The binder covers a patch of β-strands, with neighboring helices and loops, on a stress-response A/B barrel domain-containing protein from Porphyromonas. The sequence shown may be one domain of that protein.

Target sequence: MALKHYVLFGFQTEISEEKKRGLLKDIQKDFHNLPEQIVELQDLRIEININPNEQYDFILIATVADLSALSIYAKHEAHQILVQKYIKPYCSLRACVDTQE

Starting design, an 86-residue minibinder: SNGLSPSEQYRLELAIARRLVREFLRVLRAAIAAAGGSEEERARVQREIARLNRTVYRAARAFENPELKKILDVVLQFLFDMQEYY

Structure prediction before any mutation:
């Protein structure tokens, strides 16, 4: 049994399309490494929105065992480093849903 | 592009910005009050934060006036920072 943590993000409204493309590449690369650093994080993927009519730019999809593991992942130093590097400085829109089988 | 003169566009944007700032202040006060409250109260406030985040983001993208856009961007930063997990 696993919990899926889905987070949609939108970049700040003034960021250029060129900057967004660079950020997305770096975000994908660095977040992909988190499962190797956080034992409670079973998997993490970043997928990019291709529909220009939607206001979110990308989705983060994390797989953890349960809500306790989600809390550990969320507070983990390795995750917080990436939040401070990519999310806090560049994002201004967020939506989230947690699901479980 | 929506048939408004520049001065009409500015007045519309100013009215929207003032309403959104008032909404933000109400939500901020609710968040402060809910900090000592029940999980249900905190969850309700988090839903309000998320809803306002989407509304302000849409407005900020649509605004033409750069100073009014900057005001909404400040509100967005607060609303984004008030959400719990990423």
């Amino acid at each position: 049994m696993a919990l899926k943590h889905y987070v949609l993000f939108g970049f700040q409204t003034e960021i250029s399309e060129e900057k967004k493309r660079g950020l997305l590449k770096d975000i994908q690369k660095d977040f992909h490494n988190l499962p190797e650093q956080i034992v409670e994080l079973q998997d993490l993927r970043i997928e990019i929105n291709i529909n220009p009519n939607e206001q979110y730019d990308f989705i983060l999809i994390a797989t953890v065992a349960d809500l306790s593991a989600l809390s550990i992942y969320a507070k983990h130093e390795a995750h917080q480093i990436l939040v401070q590097k990519y999310i806090k400085p560049y994002c201004s829109l967020r939506a989230c849903v947690d699901t479980q089988e | 592009s929506n048939g408004l003169s520049p001065s009409e566009q500015y007045r519309l944007e100013l009215a929207i910005a003032r309403r959104l700032v008032r909404e933000f202040l109400r939500v901020l006060r609710a968040a402060i009050a809910a900090a000592g409250g029940s999980e249900e109260e905190r969850a309700r406030v988090q839903r309000e934060i998320a809803r306002l985040n989407r509304t302000v983001y849409r407005a900020a993208r649509a605004f033409e006036n750069p100073e009014l856009k900057k005001i909404l961007d400040v509100v967005l930063q607060f609303l984004f920072d008030m959400q719990e997990y990423y």

Nothing here has been made or tested, so all structures and binding effects are predictions. Every substitution is in the binder, and each variant is compared with the parent sequence, the best design up to that point.

## Variant 1

N53D, F80E and Y86K: keep or toss, on predicted binding?

Result: Toss; predicted binding worsens sharply, and the binder finds no reliable placement. In the parent, N53 on helix 2 hydrogen-bonds to the backbone of target S92 and R94. F80 on helix 3 nestles among target F9, I87 and C91 through R94, while Y86 in the tail lies against target F9, V83 and I87. Putting charges on this largely nonpolar surface is probably costly, though no single substitution can be blamed.

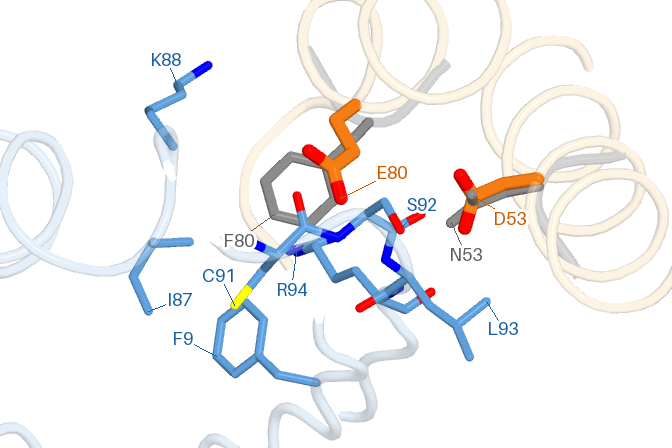
F80E and N53D laid onto the parent's pose near target F9, I87 and S92 through R94, with old side chains gray, new ones orange and target residues blue. Each close-up shows one of several predicted models, with close polar atoms joined by dashes; the text goes by what most predictions agree on, which may be fewer bonds.

## Variant 2

Compared with the parent sequence, does E84P improve predicted binding?

Result: Yes, predicted binding improves, and E84P is carried forward. The tail glutamate has no lasting contact, whereas proline rests against target R94. Proline also restricts the backbone, which may steady the tail. The gain comes even though binder R61 and K69 stop leaning on target T13 and E14, respectively.

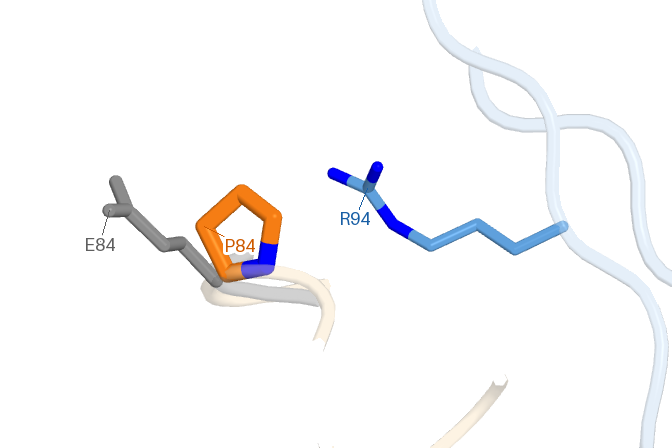
E84P beside target R94.

## Variant 3

Do A60V, K69R and F80Y leave predicted binding unchanged?

Result: No, predicted binding falls steeply, with no dependable model of the complex. In the parent, A60 and K69 only graze target T13, but F80 is closely surrounded. Tyrosine's added hydroxyl may fit that site poorly, although the other substitutions could contribute.

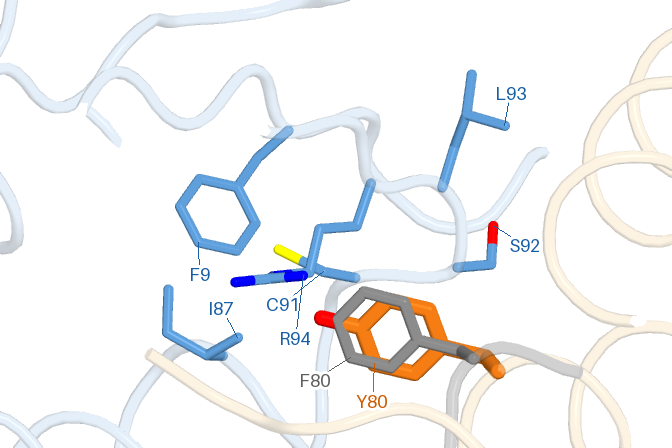
F80Y with target F9, I87 and C91 through R94.

## Variant 4

Do A60N, K69L and F80N compromise predicted binding?

Result: Yes, predicted binding is badly compromised, and again no position on the target is convincing. The same binder sites change, this time replacing the F80 ring with a small polar amide. Asparagine probably cannot cover target F9, I87 and L93 as phenylalanine does, but its effect is not isolated.

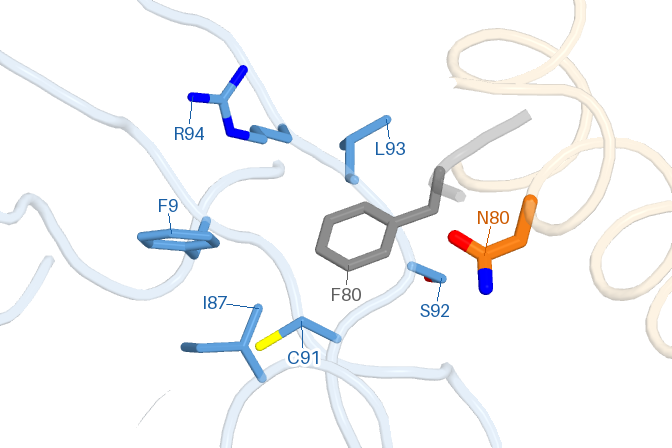
F80N with target F9, I87 and C91 through R94.

## Variant 5

Does a variant with N53L, R54F and R61Q at least match the parent's predicted binding?

Result: No, it is predicted to fall far short, and its placement is uncertain. All three sites lie on helix 2, where the parent's R54 skims target Q55, Y56 and L93, and its R61 leans on target Q55. Leucine cannot make the side-chain hydrogen bonds from N53 to the backbone of target S92 and R94, a plausible part of the loss.

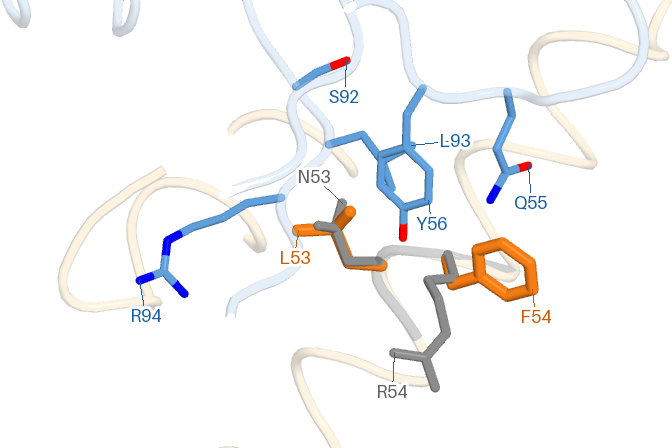
N53L and R54F laid onto the parent's pose near target Q55, Y56 and S92 through R94.

## Variant 6

What do G37A, R58Q and D73N do to the predicted strength of the complex?

Result: They strengthen it in the prediction, and all three join the parent sequence. On helix 3, N73 keeps the aspartate's hydrogen bond to target T13 without placing a negative charge beside target E14. Binder K69 gains a salt bridge to E14, R61 returns to target T13, and Q77 hydrogen-bonds to the backbone of target K88. Binder position 37 stays out of contact, and position 58 still only brushes target Q55. Relief of repulsion is a reasonable explanation, though D73N is not tried alone.

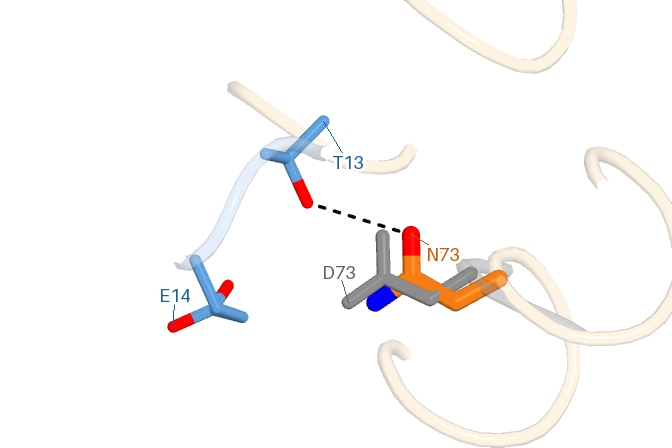
D73N beside target T13 and E14.

## Variant 7

F78M: keep or toss, on predicted binding?

Result: Toss; predicted binding worsens. Neither side chain at this helix 3 position holds a contact with the target, so the effect appears indirect. Binder Q77 and D81 lose their hydrogen bond and salt bridge to target K88, and Q83 leaves target R94, although the P84 backbone gains a hydrogen bond to R94.

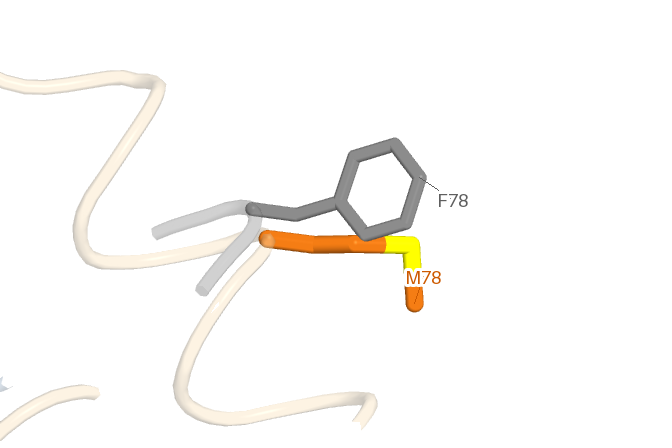
F78M, with no target residue close enough to draw.

## Variant 8

Compared with the parent sequence, do Q58H, Q83H and P84F improve predicted binding?

Result: No, predicted binding declines greatly. H58 gains a hydrogen bond to target Q55, but the tail loosens from target R94: H83 hardly reaches it, and F84 has no lasting contact. Binder N53 and Y57 also lose their hydrogen bonds to the backbone of target R94 and F11, respectively. The new bond apparently cannot offset these losses.

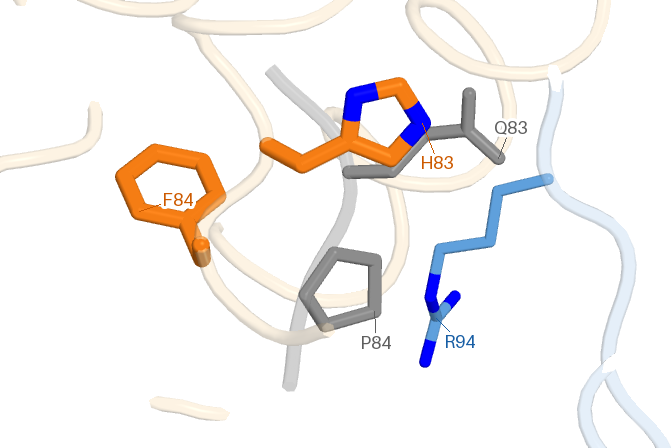
Q83H and P84F near target R94.

## Variant 9

Does Q83R leave predicted binding unchanged?

Result: No, predicted binding goes down. Like glutamine, the new arginine in the tail lies against target R94, but it brings positive charge close to positive charge. That repulsion may account for the decline, along with the lost hydrogen bond from binder Q77 to the backbone of target K88.

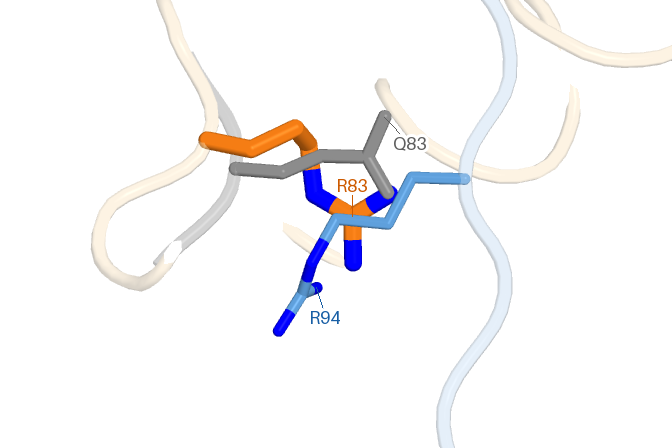
Q83R beside target R94.

## Variant 10

Do F80Q, D81F and Y86G compromise predicted binding?

Result: Yes, severely; the prediction yields no trustworthy complex. The variant removes the F80 ring, the salt bridge from D81 to target K88, and the Y86 side chain that covers target F9, V83 and I87. Glycine also makes the tail more flexible. Any of these could matter.

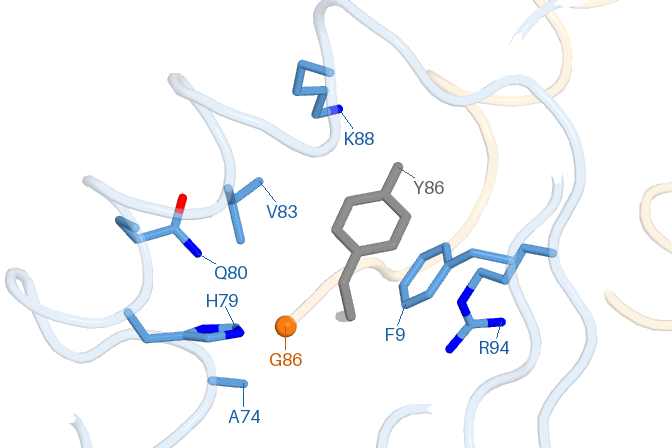
Y86G laid onto the parent's pose near target F9, H79, V83, K88 and R94.

## Variant 11

Does a variant with R54H, K69E and F80Y at least match the parent's predicted binding?

Result: No, it is predicted to miss by a wide margin. H54 hydrogen-bonds to target Y56 and meets target L93, while E69 trades the salt bridge with target E14 for a hydrogen bond to target T13. Y80 occupies the phenylalanine's site but loses target F9, and binder N53 loses L93 and its bond to the backbone of target R94. The hydroxyl may keep the ring from seating fully, though the charge reversal could also hurt.

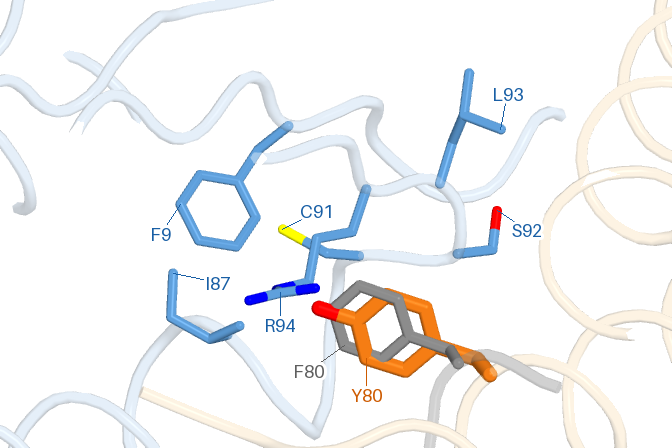
F80Y among target F9, I87 and C91 through R94.

## Variant 12

What does L76F do to the predicted strength of the complex?

Result: It weakens it greatly in the prediction, leaving no reliable placement. L76 on helix 3 rests against target S92, a turn away from binder F80. This substitution is enough by itself, which suggests that the space suits leucine's shape and cannot accommodate a rigid ring.

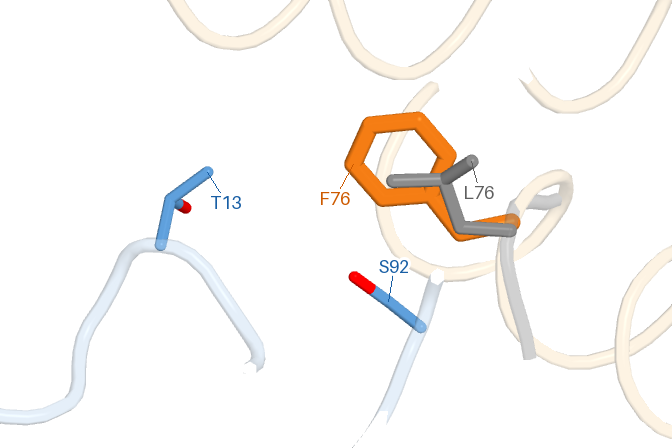
L76F near target T13 and S92.

## Variant 13

R54Q, N73Q and Y85F: keep or toss, on predicted binding?

Result: Toss; predicted binding worsens. Q54 gains a hydrogen bond to target Y56, and the longer Q73 keeps its bond to target T13 while reaching target E14, but binder K69 loses its salt bridge there. In the tail, F85 retains its backbone bond to target R94 yet leaves target A74 and K75, and Y86 loses contacts with target H79 and R94. These losses seem to outweigh the gains.

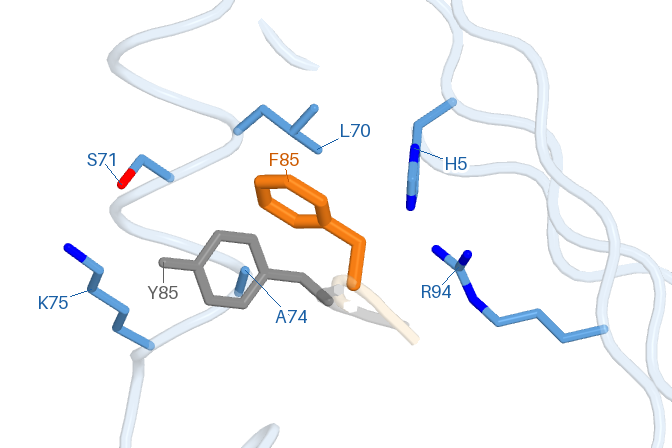
Y85F near target H5, A74, K75 and R94.

## Variant 14

Compared with the parent sequence, do P6S, V75I and F78M improve predicted binding?

Result: Yes, predicted binding improves, and all three are carried forward. None of these positions, on helices 1 and 3, makes steady contact with the target. Binder Q58 settles against target Q55, Q77 shifts its hydrogen bond from the backbone of target K88 to that of C91, and the P84 backbone bonds to target R94. Binder D81 and Q83 lose target K88 and R94, respectively.

F78M alone is unfavorable in this same parent, so P6S, V75I or both make the difference. They may act through the binder's own fold; the contacts offer no clear explanation.

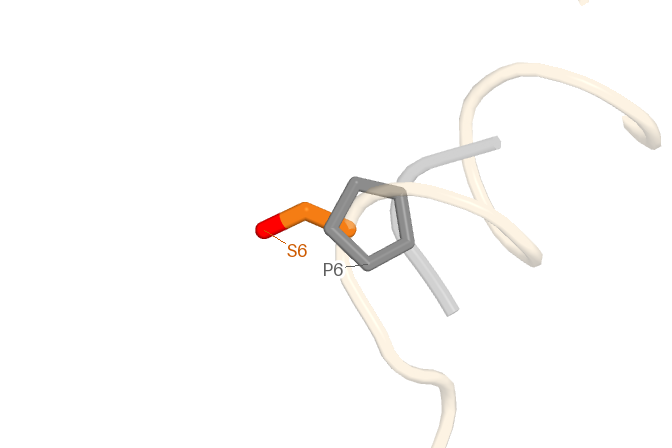
P6S, with no target residue near enough to show.

## Variant 15

Do R54K, F80Y and Y85M leave predicted binding unchanged?

Result: No, predicted binding drops a long way. In the current parent, Y85 lies across target V83, I87 and K88; methionine keeps only K88. Y80 loses target F9 and I87, K54 merely skims target L93, and binder N53 and Q77 lose their bonds to the backbone of target R94 and C91. Poorer coverage of the nonpolar surface is a likely contributor.

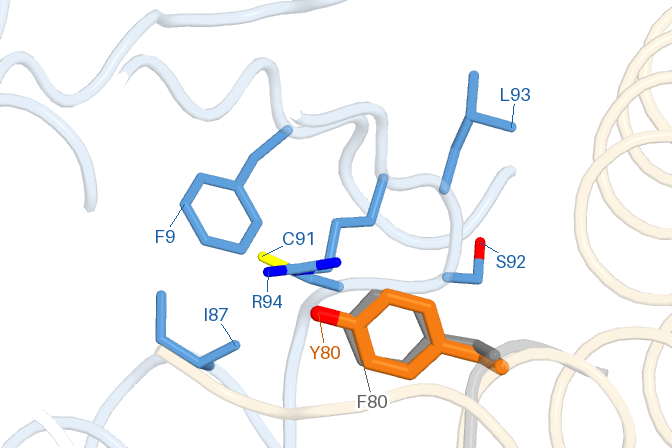
F80Y beside target F9, I87 and C91 through R94.

## Variant 16

Do A60V, I75V and P84E compromise predicted binding?

Result: Yes, predicted binding suffers heavily. V60 makes fuller contact with target T13, and position 75 remains off the interface. E84 gives up both proline's contact with target R94 and the backbone hydrogen bond, with no salt bridge in their place. The tail rearranges, and binder K69 loses its salt bridge to target E14. This fits the earlier benefit of proline, although the other substitutions may share responsibility.

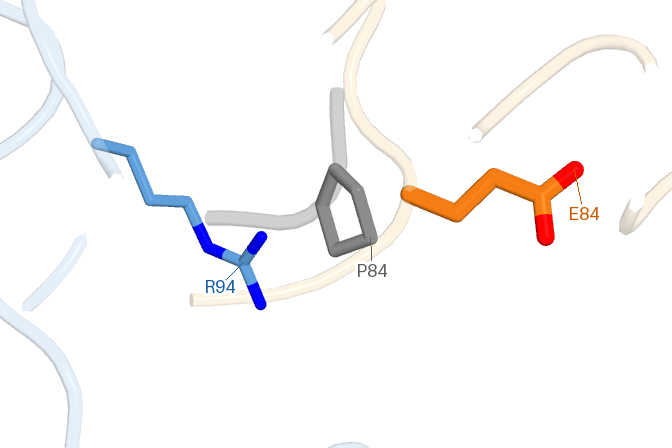
P84E near target R94.

## Variant 17

Does a variant with L76E, Y85F and Y86F at least match the parent's predicted binding?

Result: No, it is predicted to fall well below the parent. E76 hydrogen-bonds to target T13 and S92 but puts a negative charge near target E14. F85 loses target I87, and F86 stays against target H5 and A74 but loses its backbone bond to target R94. Binder N53 also lets go of the R94 backbone. Repulsion and a shifted tail could both contribute.

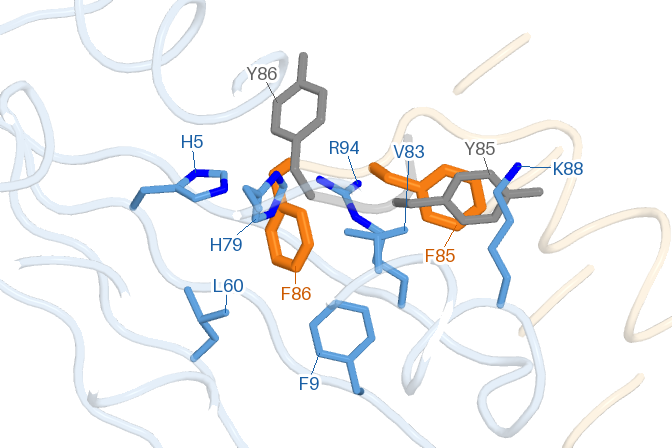
Y85F and Y86F near target H5, F9, V83, K88 and R94.

## Variant 18

What do R54Y, N73Y and L76M do to the predicted strength of the complex?

Result: They weaken it drastically in the prediction. Y54 meets target Y56 instead of L93, Y73 touches target T13 without asparagine's hydrogen bond, and M76 still rests against target S92. Binder N53 and Y57 lose their bonds to the backbone of target R94 and F11, suggesting that the new side chains displace helix 2.

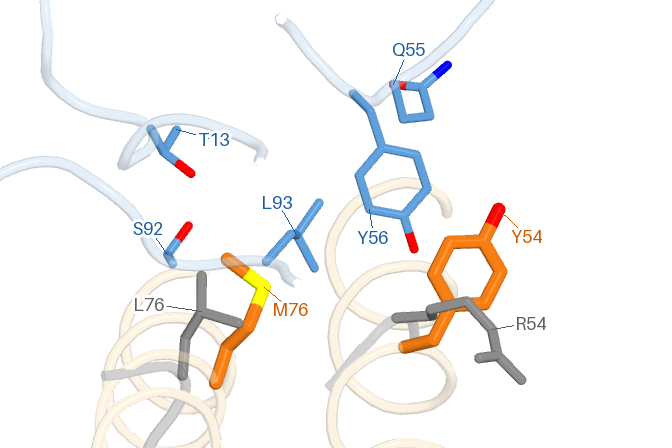
R54Y and L76M near target T13, Q55, Y56, S92 and L93.

## Variant 19

F80T: keep or toss, on predicted binding?

Result: Toss; predicted binding worsens sharply, and the binder has no credible placement. Small, polar threonine probably cannot fill the site formed by target F9, I87 and C91 through R94. With nothing else changed, this variant shows how heavily the modelled complex depends on F80.

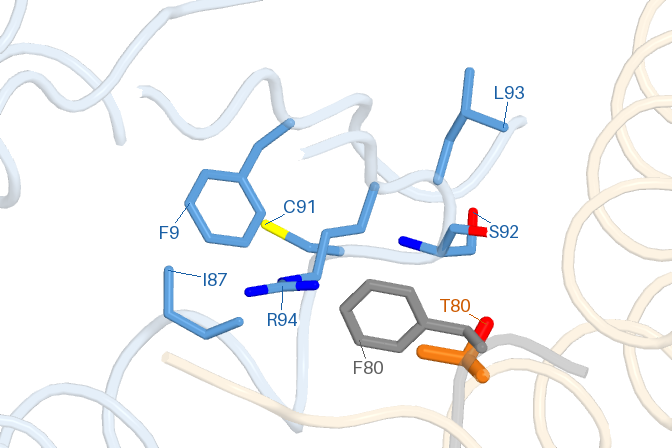
F80T with target F9, I87 and C91 through R94.

## What this target wants from a binder

The best design is variant 14, which carries P6S, G37A, R58Q, D73N, V75I, F78M and E84P. It is predicted to bind far better than the starting design, and its interface is modelled with confidence.

Final sequence: SNGLSSSEQYRLELAIARRLVREFLRVLRAAIAAAGASEEERARVQREIARLNRTVYQAARAFENPELKKILNVILQMLFDMQPYY

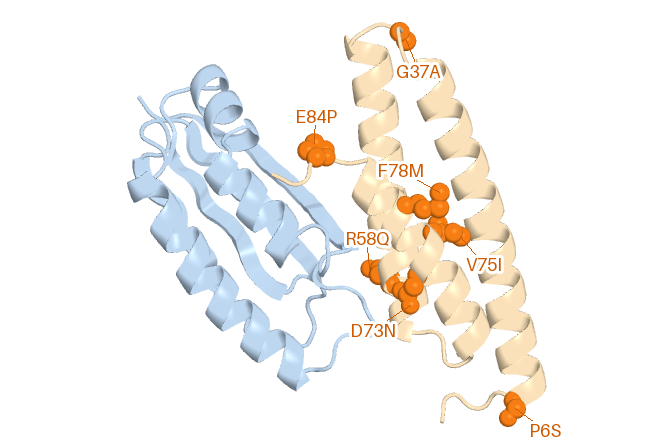
The final complex, with the target pale blue, the binder pale orange and side chains that differ from the start as orange spheres.

At the center, the predictions favor phenylalanine at binder position 80, against target F9, I87 and L93, and leucine at 76, against target S92. Every variant replacing either does far worse, even with tyrosine at 80, though only F80T and L76F are tried alone.

On helix 2, they favor side chains that can hydrogen-bond to the target's backbone: N53 to target S92 and R94, and Y57, which is never substituted, to target F11. On helix 3, binder Q77 bonds to target Q12 and the backbone of C91. Beside target T13 and E14, the favored arrangement is a neutral amide at binder position 73 and lysine at 69.

In the tail, the predictions favor proline at 84 against target R94 and tyrosines at 85 and 86. These rings change partners between models, ending with Y85 over target V83, I87 and K88, and Y86 against target H5 and A74.

The predictions argue against acidic side chains near target E14, arginine at binder position 83 beside target R94, and new side-chain contacts gained at the expense of bonds to the target's backbone. Positions off the interface also affect predicted binding, and are best judged in combination.